Researcher: The target is osmotically inducible protein OsmC from the TACK group, possibly just one domain of it: MTKLHARAKLVENFRVDVDDQRAHAVALDWSLPDGMDMGPSALELCLMSFAGCYGSIFVLTAKKMRFPLKDLEVKVDAVKSEEAGTITEANVDILLDADAAKDRIQRAHKLTVKSCPVGVLFEKAGVKIRYNLRTVKE

The starting nanobody is: QVQLQESGGGLVQAGGSLRLSCAASGSIIDDRIVGWYRQAPGKQREFVAISDEVDTTYAGSVKGRFTISRDNAKNTVYLQMNSLEPEDTAVYYCNVFFSFRDYWGQGTQVTVSA

A model of the two together, with the target as the first chain:
């Protein structure tokens, strides 16, 4: 069992600094006009967490599968439902540069989705997730 | 909880063959990356073979001579080792990668005499 910690400390207005209680921090804010746009929103940080989770786990999976991964970019776009008051749909676009057969890349993707804790959390919350996987041409 | 037990090691003359087996507890090899690693005296543990169920990958030094396979129904991983050379002498470890963790067996000794 692993314990994780987070803290938010008010700076001013809607700006808060969040940290992991291990000396790593991110500034959050609201957009103009209500905030000063000095950092991502909490929902945006949530999407950043999903993109980072997928990306780091894909890197680990590729390493375990022993295929070269030259580059990786993960973009998450989400729809906030006014009715639900939160995100209800997410589109995950993965662009990668790897020297591996298509079937191996697809296998790494499936293993990554299965193992990504943030993605699993979104799935359990009922968010409809679509993954689009592409390779760059050489 | 997660237990891996290797068997099939032993003493063999160069050019000979051995088949290693790794019995796993429960059904932990289904839909997982499984593999074999080895460690010679005074060296770091090195990669030998993996299977991700789509494909297999081998270290260059063993390609064409070793074959990894798995029987998911028996929850067992195999390594067929042909054309053995003295340089293949090592303790061989079974590996399963699951939930961001590597699980290892206790190892089985393979000794190849000239």
């Amino acid at each position: 069992m692993t314990k994780l910690h987070a803290r938010a400390k008010l700076v001013e207005n809607f700006r808060v600094d969040v940290d992991d209680q291990r000396a790593h921090a991110v500034a959050l804010d609201w957009s103009l006009p209500d905030g000063m746009d000095m950092g991502p929103s909490a929902l945006e940080l949530c999407l950043m967490s999903f993109a980072g989770c997928y990306g780091s786990i894909f890197v680990l999976t590729a390493k375990k599968m022993r295929f070269p991964l030259k580059d990786l970019e993960v973009k998450v776009d989400a729809v906030k439902s006014e009715e639900a008051g939160t995100i209800t749909e997410a589109n995950v676009d993965i662009l990668l540069d790897a020297d591996a057969a298509k079937d191996r890349i697809q296998r790494a993707h499936k293993l990554t989705v299965k193992s990504c804790p943030v993605g699993v959390l979104f799935e359990k919350a009922g968010v409809k997730i679509r993954y689009n996987l592409r390779t760059v041409k050489e | 909880q997660v237990q891996l037990q290797e068997s099939g090691g032993g003493l063999v003359q160069a050019g000979g063959s051995l088949r290693l087996s790794c019995a796993a507890s429960g059904s932990i090899i289904d839909d997982r990356i499984v593999g074999w690693y080895r460690q010679a005296p005074g060296k770091q543990r090195e990669f030998v073979a993996i299977s991700d169920e789509v494909d297999t990958t081998y270290a260059g030094s063993v390609k064409g001579r070793f074959t990894i396979s798995r029987d998911n129904a028996k929850n067992t991983v195999y390594l067929q080792m042909n054309s053995l050379e003295p340089e293949d002498t090592a303790v061989y470890y079974c590996n399963v990668f699951f939930s961001f963790r590597d699980y290892w067996g206790q190892g089985t000794q393979v000794t190849v005499s000239a």

Where is the site?

Modeller: It is mostly helical, covering target residues from Ile57 to Arg66 and from Asp103 to Ser115. Numbering runs sequentially along each chain, with no antibody scheme. All structures and binding effects here are computed, and none has been tested experimentally.

Researcher: The starting nanobody has no reliable pose, so its contacts are unknown. What does Asp31Ser/Asp52Asn, in CDR1 and CDR2, do?

Modeller: It is expected to reduce affinity, and the pose stays uncertain. Losing two acids may be unhelpful at a site rich in lysine and arginine. The start remains the working design.

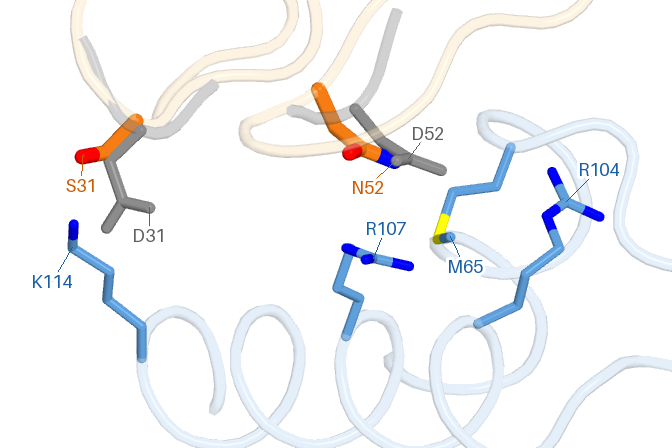
Asp31Ser/Asp52Asn with target Met65, Arg104, Arg107 and Lys114; old side chains are gray, new ones orange and target residues blue. The close-ups each come from a single predicted structure, whose polar contacts are dashed; the description keeps to bonds found in a majority of the models.

Researcher: What about Glu53Gly/Phe100Leu, in CDR2 and CDR3 of that same unplaced nanobody?

Modeller: This mutant is expected to enhance affinity and becomes the working design. A pose emerges, with Leu100 against target Ile57 and Ser115, and Gly53 grazing target Arg107. Smaller residues may let the loops settle, though either mutation could be responsible.

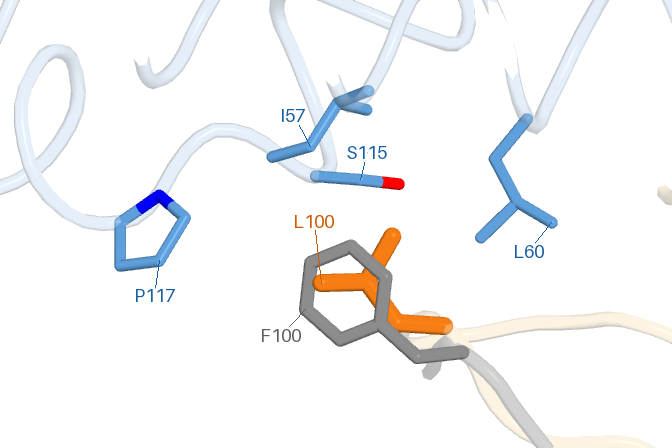
Phe100Leu with target Ile57, Leu60, Ser115 and Pro117.

Researcher: Ile28Ser/Ser99Leu changes two residues without consistent target contacts. What happens?

Modeller: Predicted affinity is essentially unchanged, so neither is kept. Leu99 rests on target Lys114 and the nanobody's Asp31 gains a backbone hydrogen bond to target Arg107, while Ser28 makes no lasting contact. The added contacts bring no evident benefit.

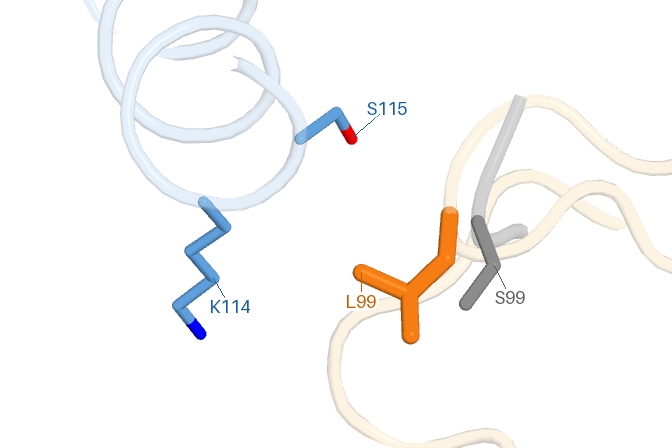
Ser99Leu with target Lys114 and Ser115.

Researcher: And Gly53Ile/Arg101Leu/Asp102Arg? Gly53 grazes target Arg107, Arg101 has no stable partner, and Asp102 forms a salt bridge with target Lys64.

Modeller: That is expected to reduce affinity sharply, and no reliable pose survives. Arg102 would put a positive charge beside the lysine, a plausible cause, although Ile53 might also crowd the interface.

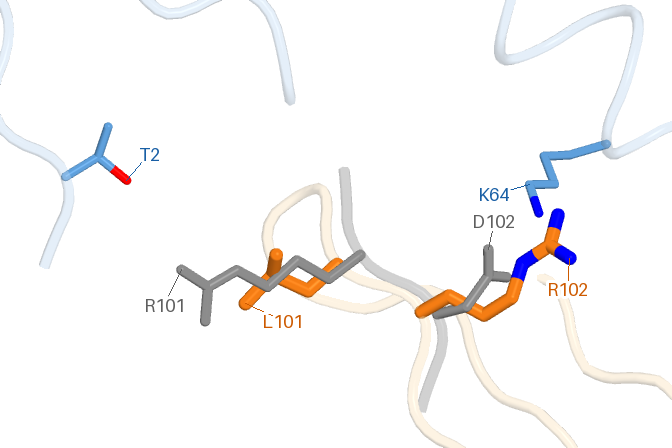
Arg101Leu/Asp102Arg, laid onto the earlier design's pose, with target Thr2 and Lys64.

Researcher: In Thr57Val/Phe97Ile, the threonine hydrogen-bonds to target Arg104, and the phenylalanine lies against target Leu60 and Lys64. How does it fare?

Modeller: It too is expected to reduce affinity greatly, leaving the pose uncertain. Valine lacks the hydroxyl and isoleucine lacks the broad ring, so either loss could matter.

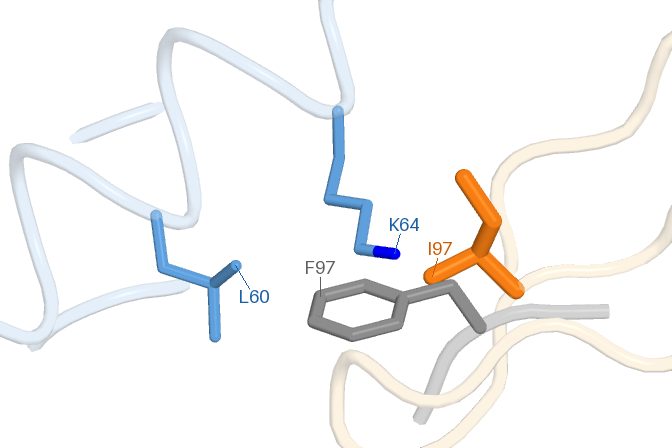
Phe97Ile with target Leu60 and Lys64.

Researcher: Take Arg32Gly/Thr56Asn/Phe98Leu. Arg32 sits near the like charge of target Lys114, and the other two have no steady contacts.

Modeller: This mutant is expected to enhance affinity greatly and becomes the working design. Gly32 brushes target Arg107, while Asn56 and Leu98 find no partners. The nanobody's Asp31 gives up its salt bridge to target Arg107 and lies against target Lys114. Its Asp30 gains a backbone hydrogen bond to that arginine, and its Val54 meets target Arg104. Relief of charge repulsion is a likely explanation, but the three mutations are not separated.

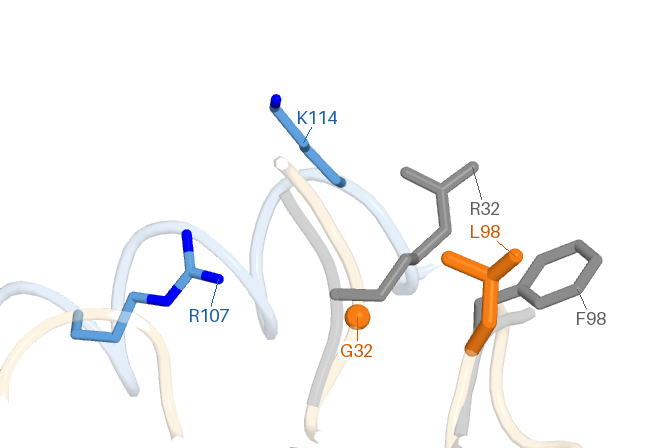
Arg32Gly/Phe98Leu with target Arg107 and Lys114.

Researcher: What of Asp31Tyr/Asp102Gln? These aspartates form salt bridges with target Lys114 and Lys64, respectively.

Modeller: The pair is expected to reduce affinity substantially. Tyr31 only skims target Arg107, Leu111 and Lys114. Gln102 still lies against target Lys64, but both salt bridges are gone, suggesting that contact alone cannot replace charge pairing.

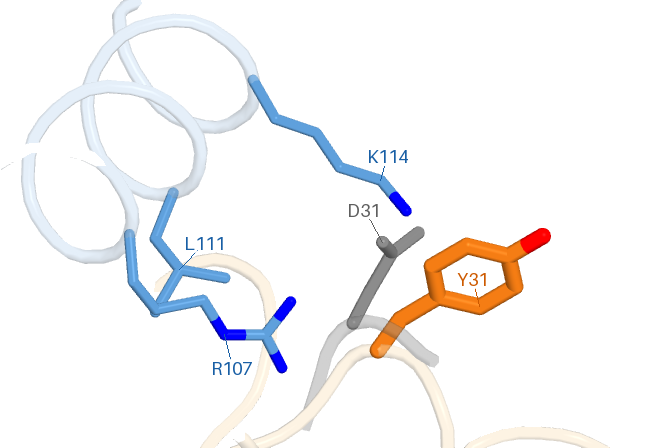
Asp31Tyr with target Arg107, Leu111 and Lys114.

Researcher: Consider Asp52Gly/Ser99Leu. Asp52 touches target Met65, forms a salt bridge with target Arg104 and makes a backbone hydrogen bond to target Arg107. Ser99 just reaches target Ser115.

Modeller: This is expected to reduce affinity by a wide margin. Gly52 merely brushes the two arginines, and the nanobody's Val54 stops packing against them. Leu99 meets target Lys114 and the nanobody's Thr57 hydrogen-bonds to target Arg104, evidently without compensating. Since Leu99 appeared in a neutral mutant, losing Asp52 is the likelier cause.

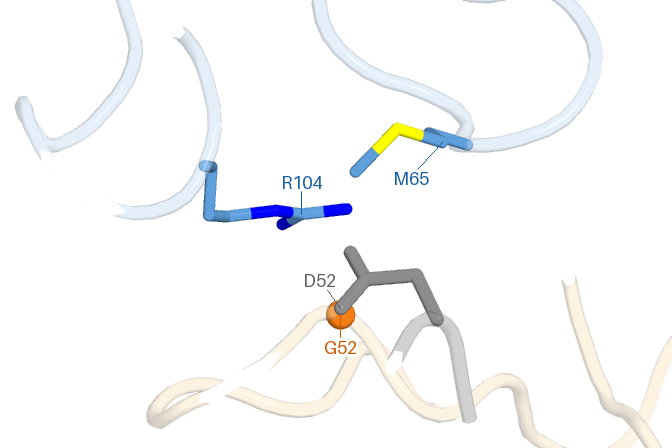
Asp52Gly with target Met65 and Arg104.

Researcher: How about Ser99Ile/Leu100Phe? Ser99 has that faint contact, and Leu100 sits against target Ile57 and Ser115.

Modeller: It is expected to reduce affinity markedly. Ile99 hardly reaches target Lys114 and Ser115, while Phe100 lies against target Ile57, Leu60 and Pro117 and no longer packs against Ser115. The ring may fit this patch less well, or isoleucine's branching may disturb the loop.

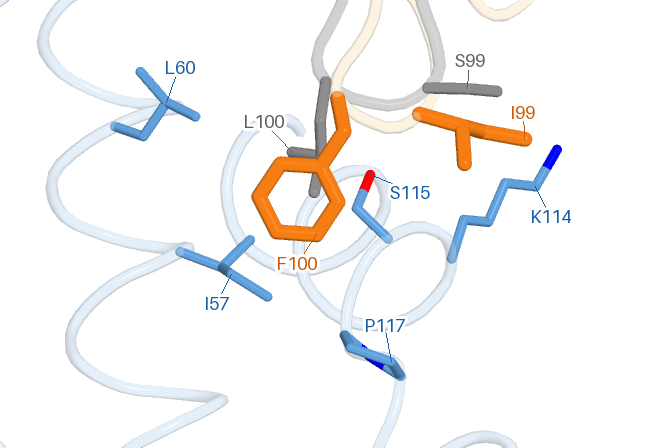
Ser99Ile/Leu100Phe with target Ile57, Leu60, Lys114, Ser115 and Pro117.

Researcher: With Gly32Leu/Phe97Lys, the glycine brushes target Arg107 and the ring covers target Leu60 and Lys64. What is the result?

Modeller: The mutant is expected to reduce affinity severely and has no dependable pose. Lys97 would replace a nonpolar surface with a positive charge beside the target's lysine, and Leu32 may restrict CDR1.

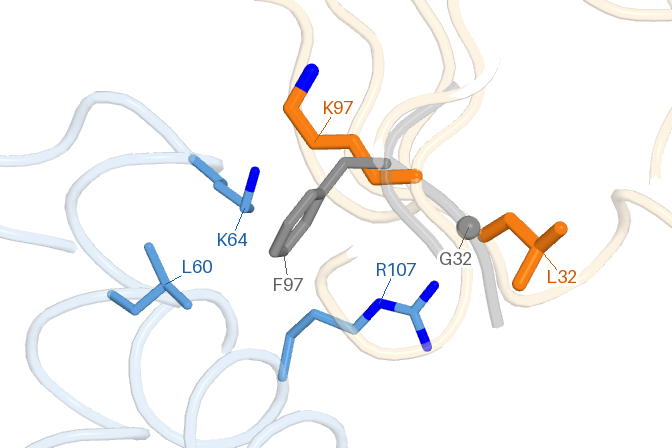
Gly32Leu/Phe97Lys with target Leu60, Lys64 and Arg107.

Researcher: And Asp52Asn/Asp55Ser/Thr57Ala? Asp52 holds its salt bridge to target Arg104, Asp55 rests on that arginine, and Thr57 now only grazes it and target Met65.

Modeller: Together they are expected to reduce affinity greatly, and the pose becomes unreliable. Asparagine has roughly aspartate's shape without its charge, so the lost salt bridge is a reasonable suspect among the three changes.

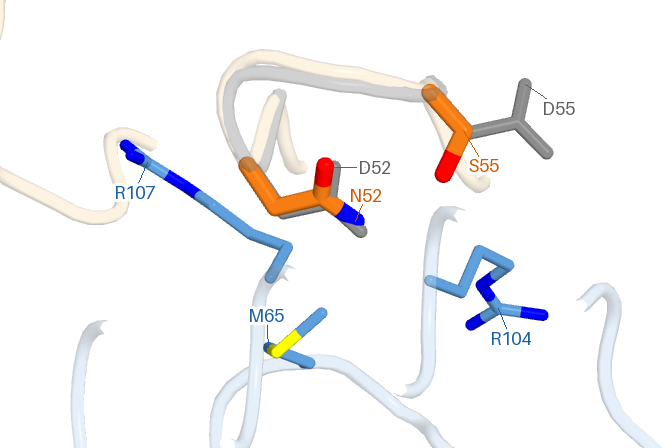
Asp52Asn/Asp55Ser with target Met65, Arg104 and Arg107.

Researcher: What does Thr57Val/Ser99Leu do? Both old residues make light contacts, Thr57 with target Met65 and Arg104, and Ser99 with target Ser115.

Modeller: It is expected to enhance affinity, and both mutations join the working design. Val57 lightly touches target Met65, Arg66 and Arg104, and Leu99 lies along target Lys114. The long hydrocarbon stems of lysine and arginine can accept nonpolar partners, which may explain the gain. Both mutations appeared earlier without a benefit, so context seems to matter.

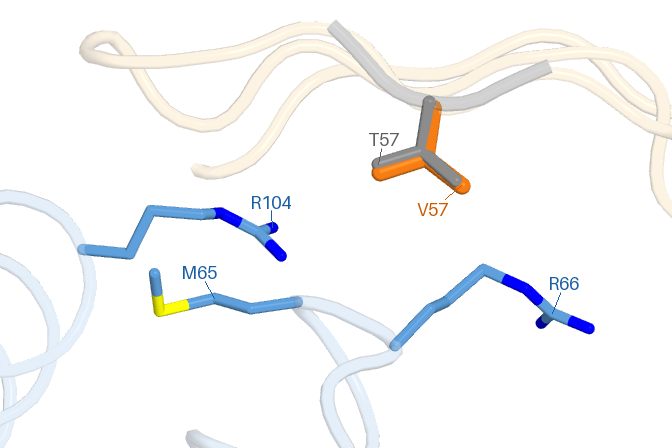
Thr57Val with target Met65, Arg66 and Arg104.

Researcher: Then Asp52Tyr/Phe97Glu? Asp52 engages target Met65, Arg104 and Arg107, and Phe97 still covers target Leu60 and Lys64.

Modeller: That is expected to reduce affinity drastically, with no trustworthy pose. Tyrosine cannot form the salt bridge, and glutamate is a poor partner for leucine. An acid apparently does not help just anywhere on this basic surface.

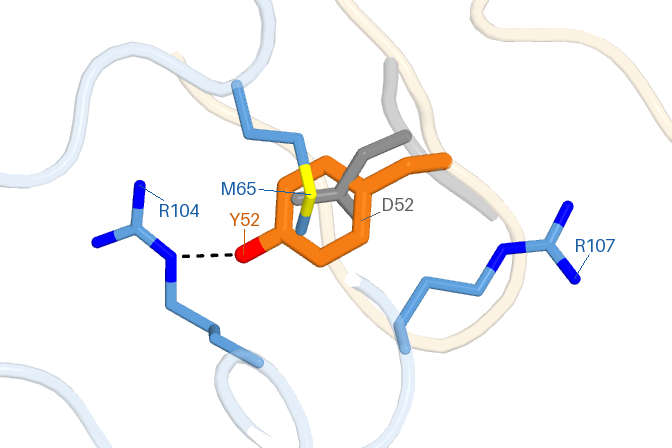
Asp52Tyr with target Met65, Arg104 and Arg107.

Researcher: In Ile28Ser/Asp55Ala, Ile28 has no steady contact and Asp55 rests on target Arg104. What follows?

Modeller: This mutant is expected to enhance affinity and becomes the working design. Ala55 keeps the contact, Ser28 has no regular partner, and the nanobody's Val57 now packs against target Arg66. Asp55 made no salt bridge, so its charge may have been dispensable, but the contacts do not clearly explain the gain.

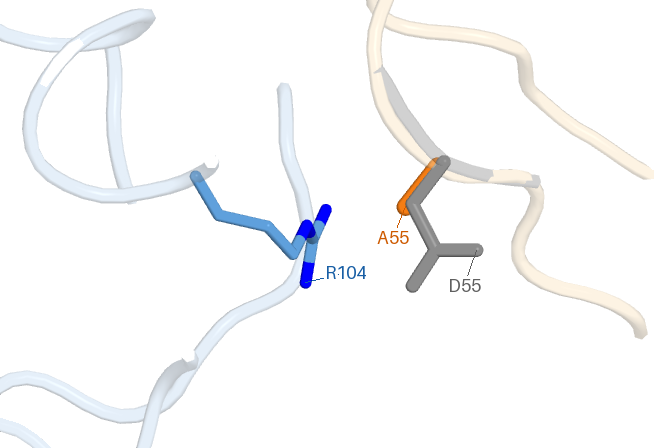
Asp55Ala with target Arg104.

Researcher: What about Asp52Glu/Leu100Phe? Asp52 retains its three partners, and Leu100 sits against target Ile57 and Ser115.

Modeller: The combination is expected to reduce affinity considerably. Glu52 keeps all of aspartate's interactions, and the nanobody's Ile50 gains contact with target Arg66. Phe100 meets target Ile57 and Leu60 but again loses Ser115. That casts suspicion on the ring, though the longer acid could also strain the fit.

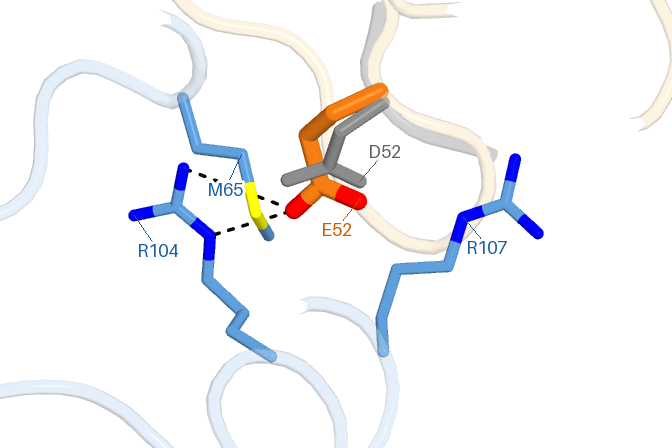
Asp52Glu with target Met65, Arg104 and Arg107.

Researcher: And Gly32Leu/Val57Leu/Leu100Tyr? Gly32 brushes target Arg107, Val57 rests on target Arg66, and Leu100 is as before.

Modeller: It is expected to reduce affinity strongly. Leu32 still only brushes target Arg107, Leu57 shifts to target Arg104, and Tyr100 touches target Ile57, Ser115 and Pro117. The nanobody's Tyr37 gains a hydrogen bond to target Lys64, and its Ile50 meets target Arg66. Its backbone hydrogen bond to target Arg107 moves from Asp30 to Asp31, while Asp31 and Val54 lose packing against target Lys114 and Arg104, respectively. Three larger side chains may push the loops out of place.

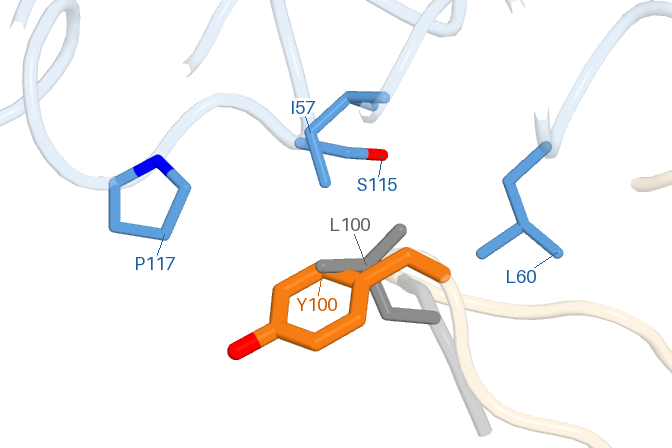
Leu100Tyr with target Ile57, Leu60, Ser115 and Pro117.

Researcher: Which design is best overall?

Modeller: It carries Ile28Ser/Arg32Gly/Glu53Gly/Asp55Ala/Thr56Asn/Thr57Val/Phe98Leu/Ser99Leu/Phe100Leu, has a confidently modelled interface, and is expected to bind far better than the start: QVQLQESGGGLVQAGGSLRLSCAASGSSIDDGIVGWYRQAPGKQREFVAISDGVANVYAGSVKGRFTISRDNAKNTVYLQMNSLEPEDTAVYYCNVFLLLRDYWGQGTQVTVSA

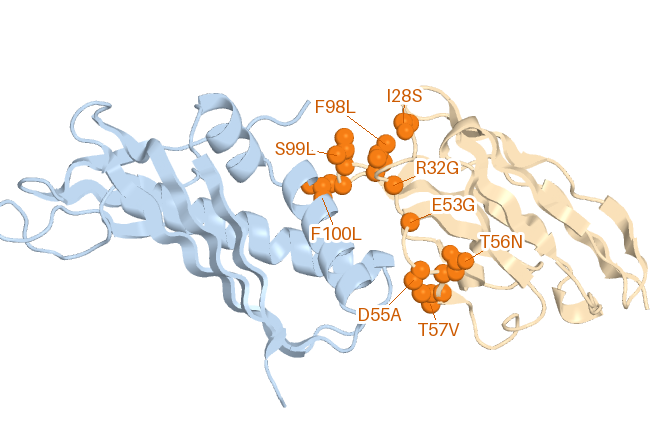
The whole final complex, with the target pale blue, the nanobody pale orange and side chains that differ from the start as orange spheres.

Researcher: What does this target want from a binder?

Modeller: The predictions favor acids placed to form salt bridges: nanobody Asp31 with target Lys110 and Lys114, Asp52 with target Arg104, and Asp102 with target Lys64. Nanobody Asp30 and Asp52 add backbone hydrogen bonds to target Arg107.

Around these, they favor nonpolar packing: nanobody Phe97 on target Leu60 and Lys64, Leu100 on target Ile57 and Ser115, and Leu99 on target Lys114. Nanobody Ile33 and Ile50 cover target Met65, Val54 and Ala55 meet target Arg104, and Phe47 and Val57 meet target Arg66.

They favor keeping glycine at nanobody positions 32 and 53, and avoiding an aromatic ring at 100, replacements for Asp52 or Phe97, and positive charges facing the target's lysines. Every mutant combines several mutations, so each preference for a single position remains an inference.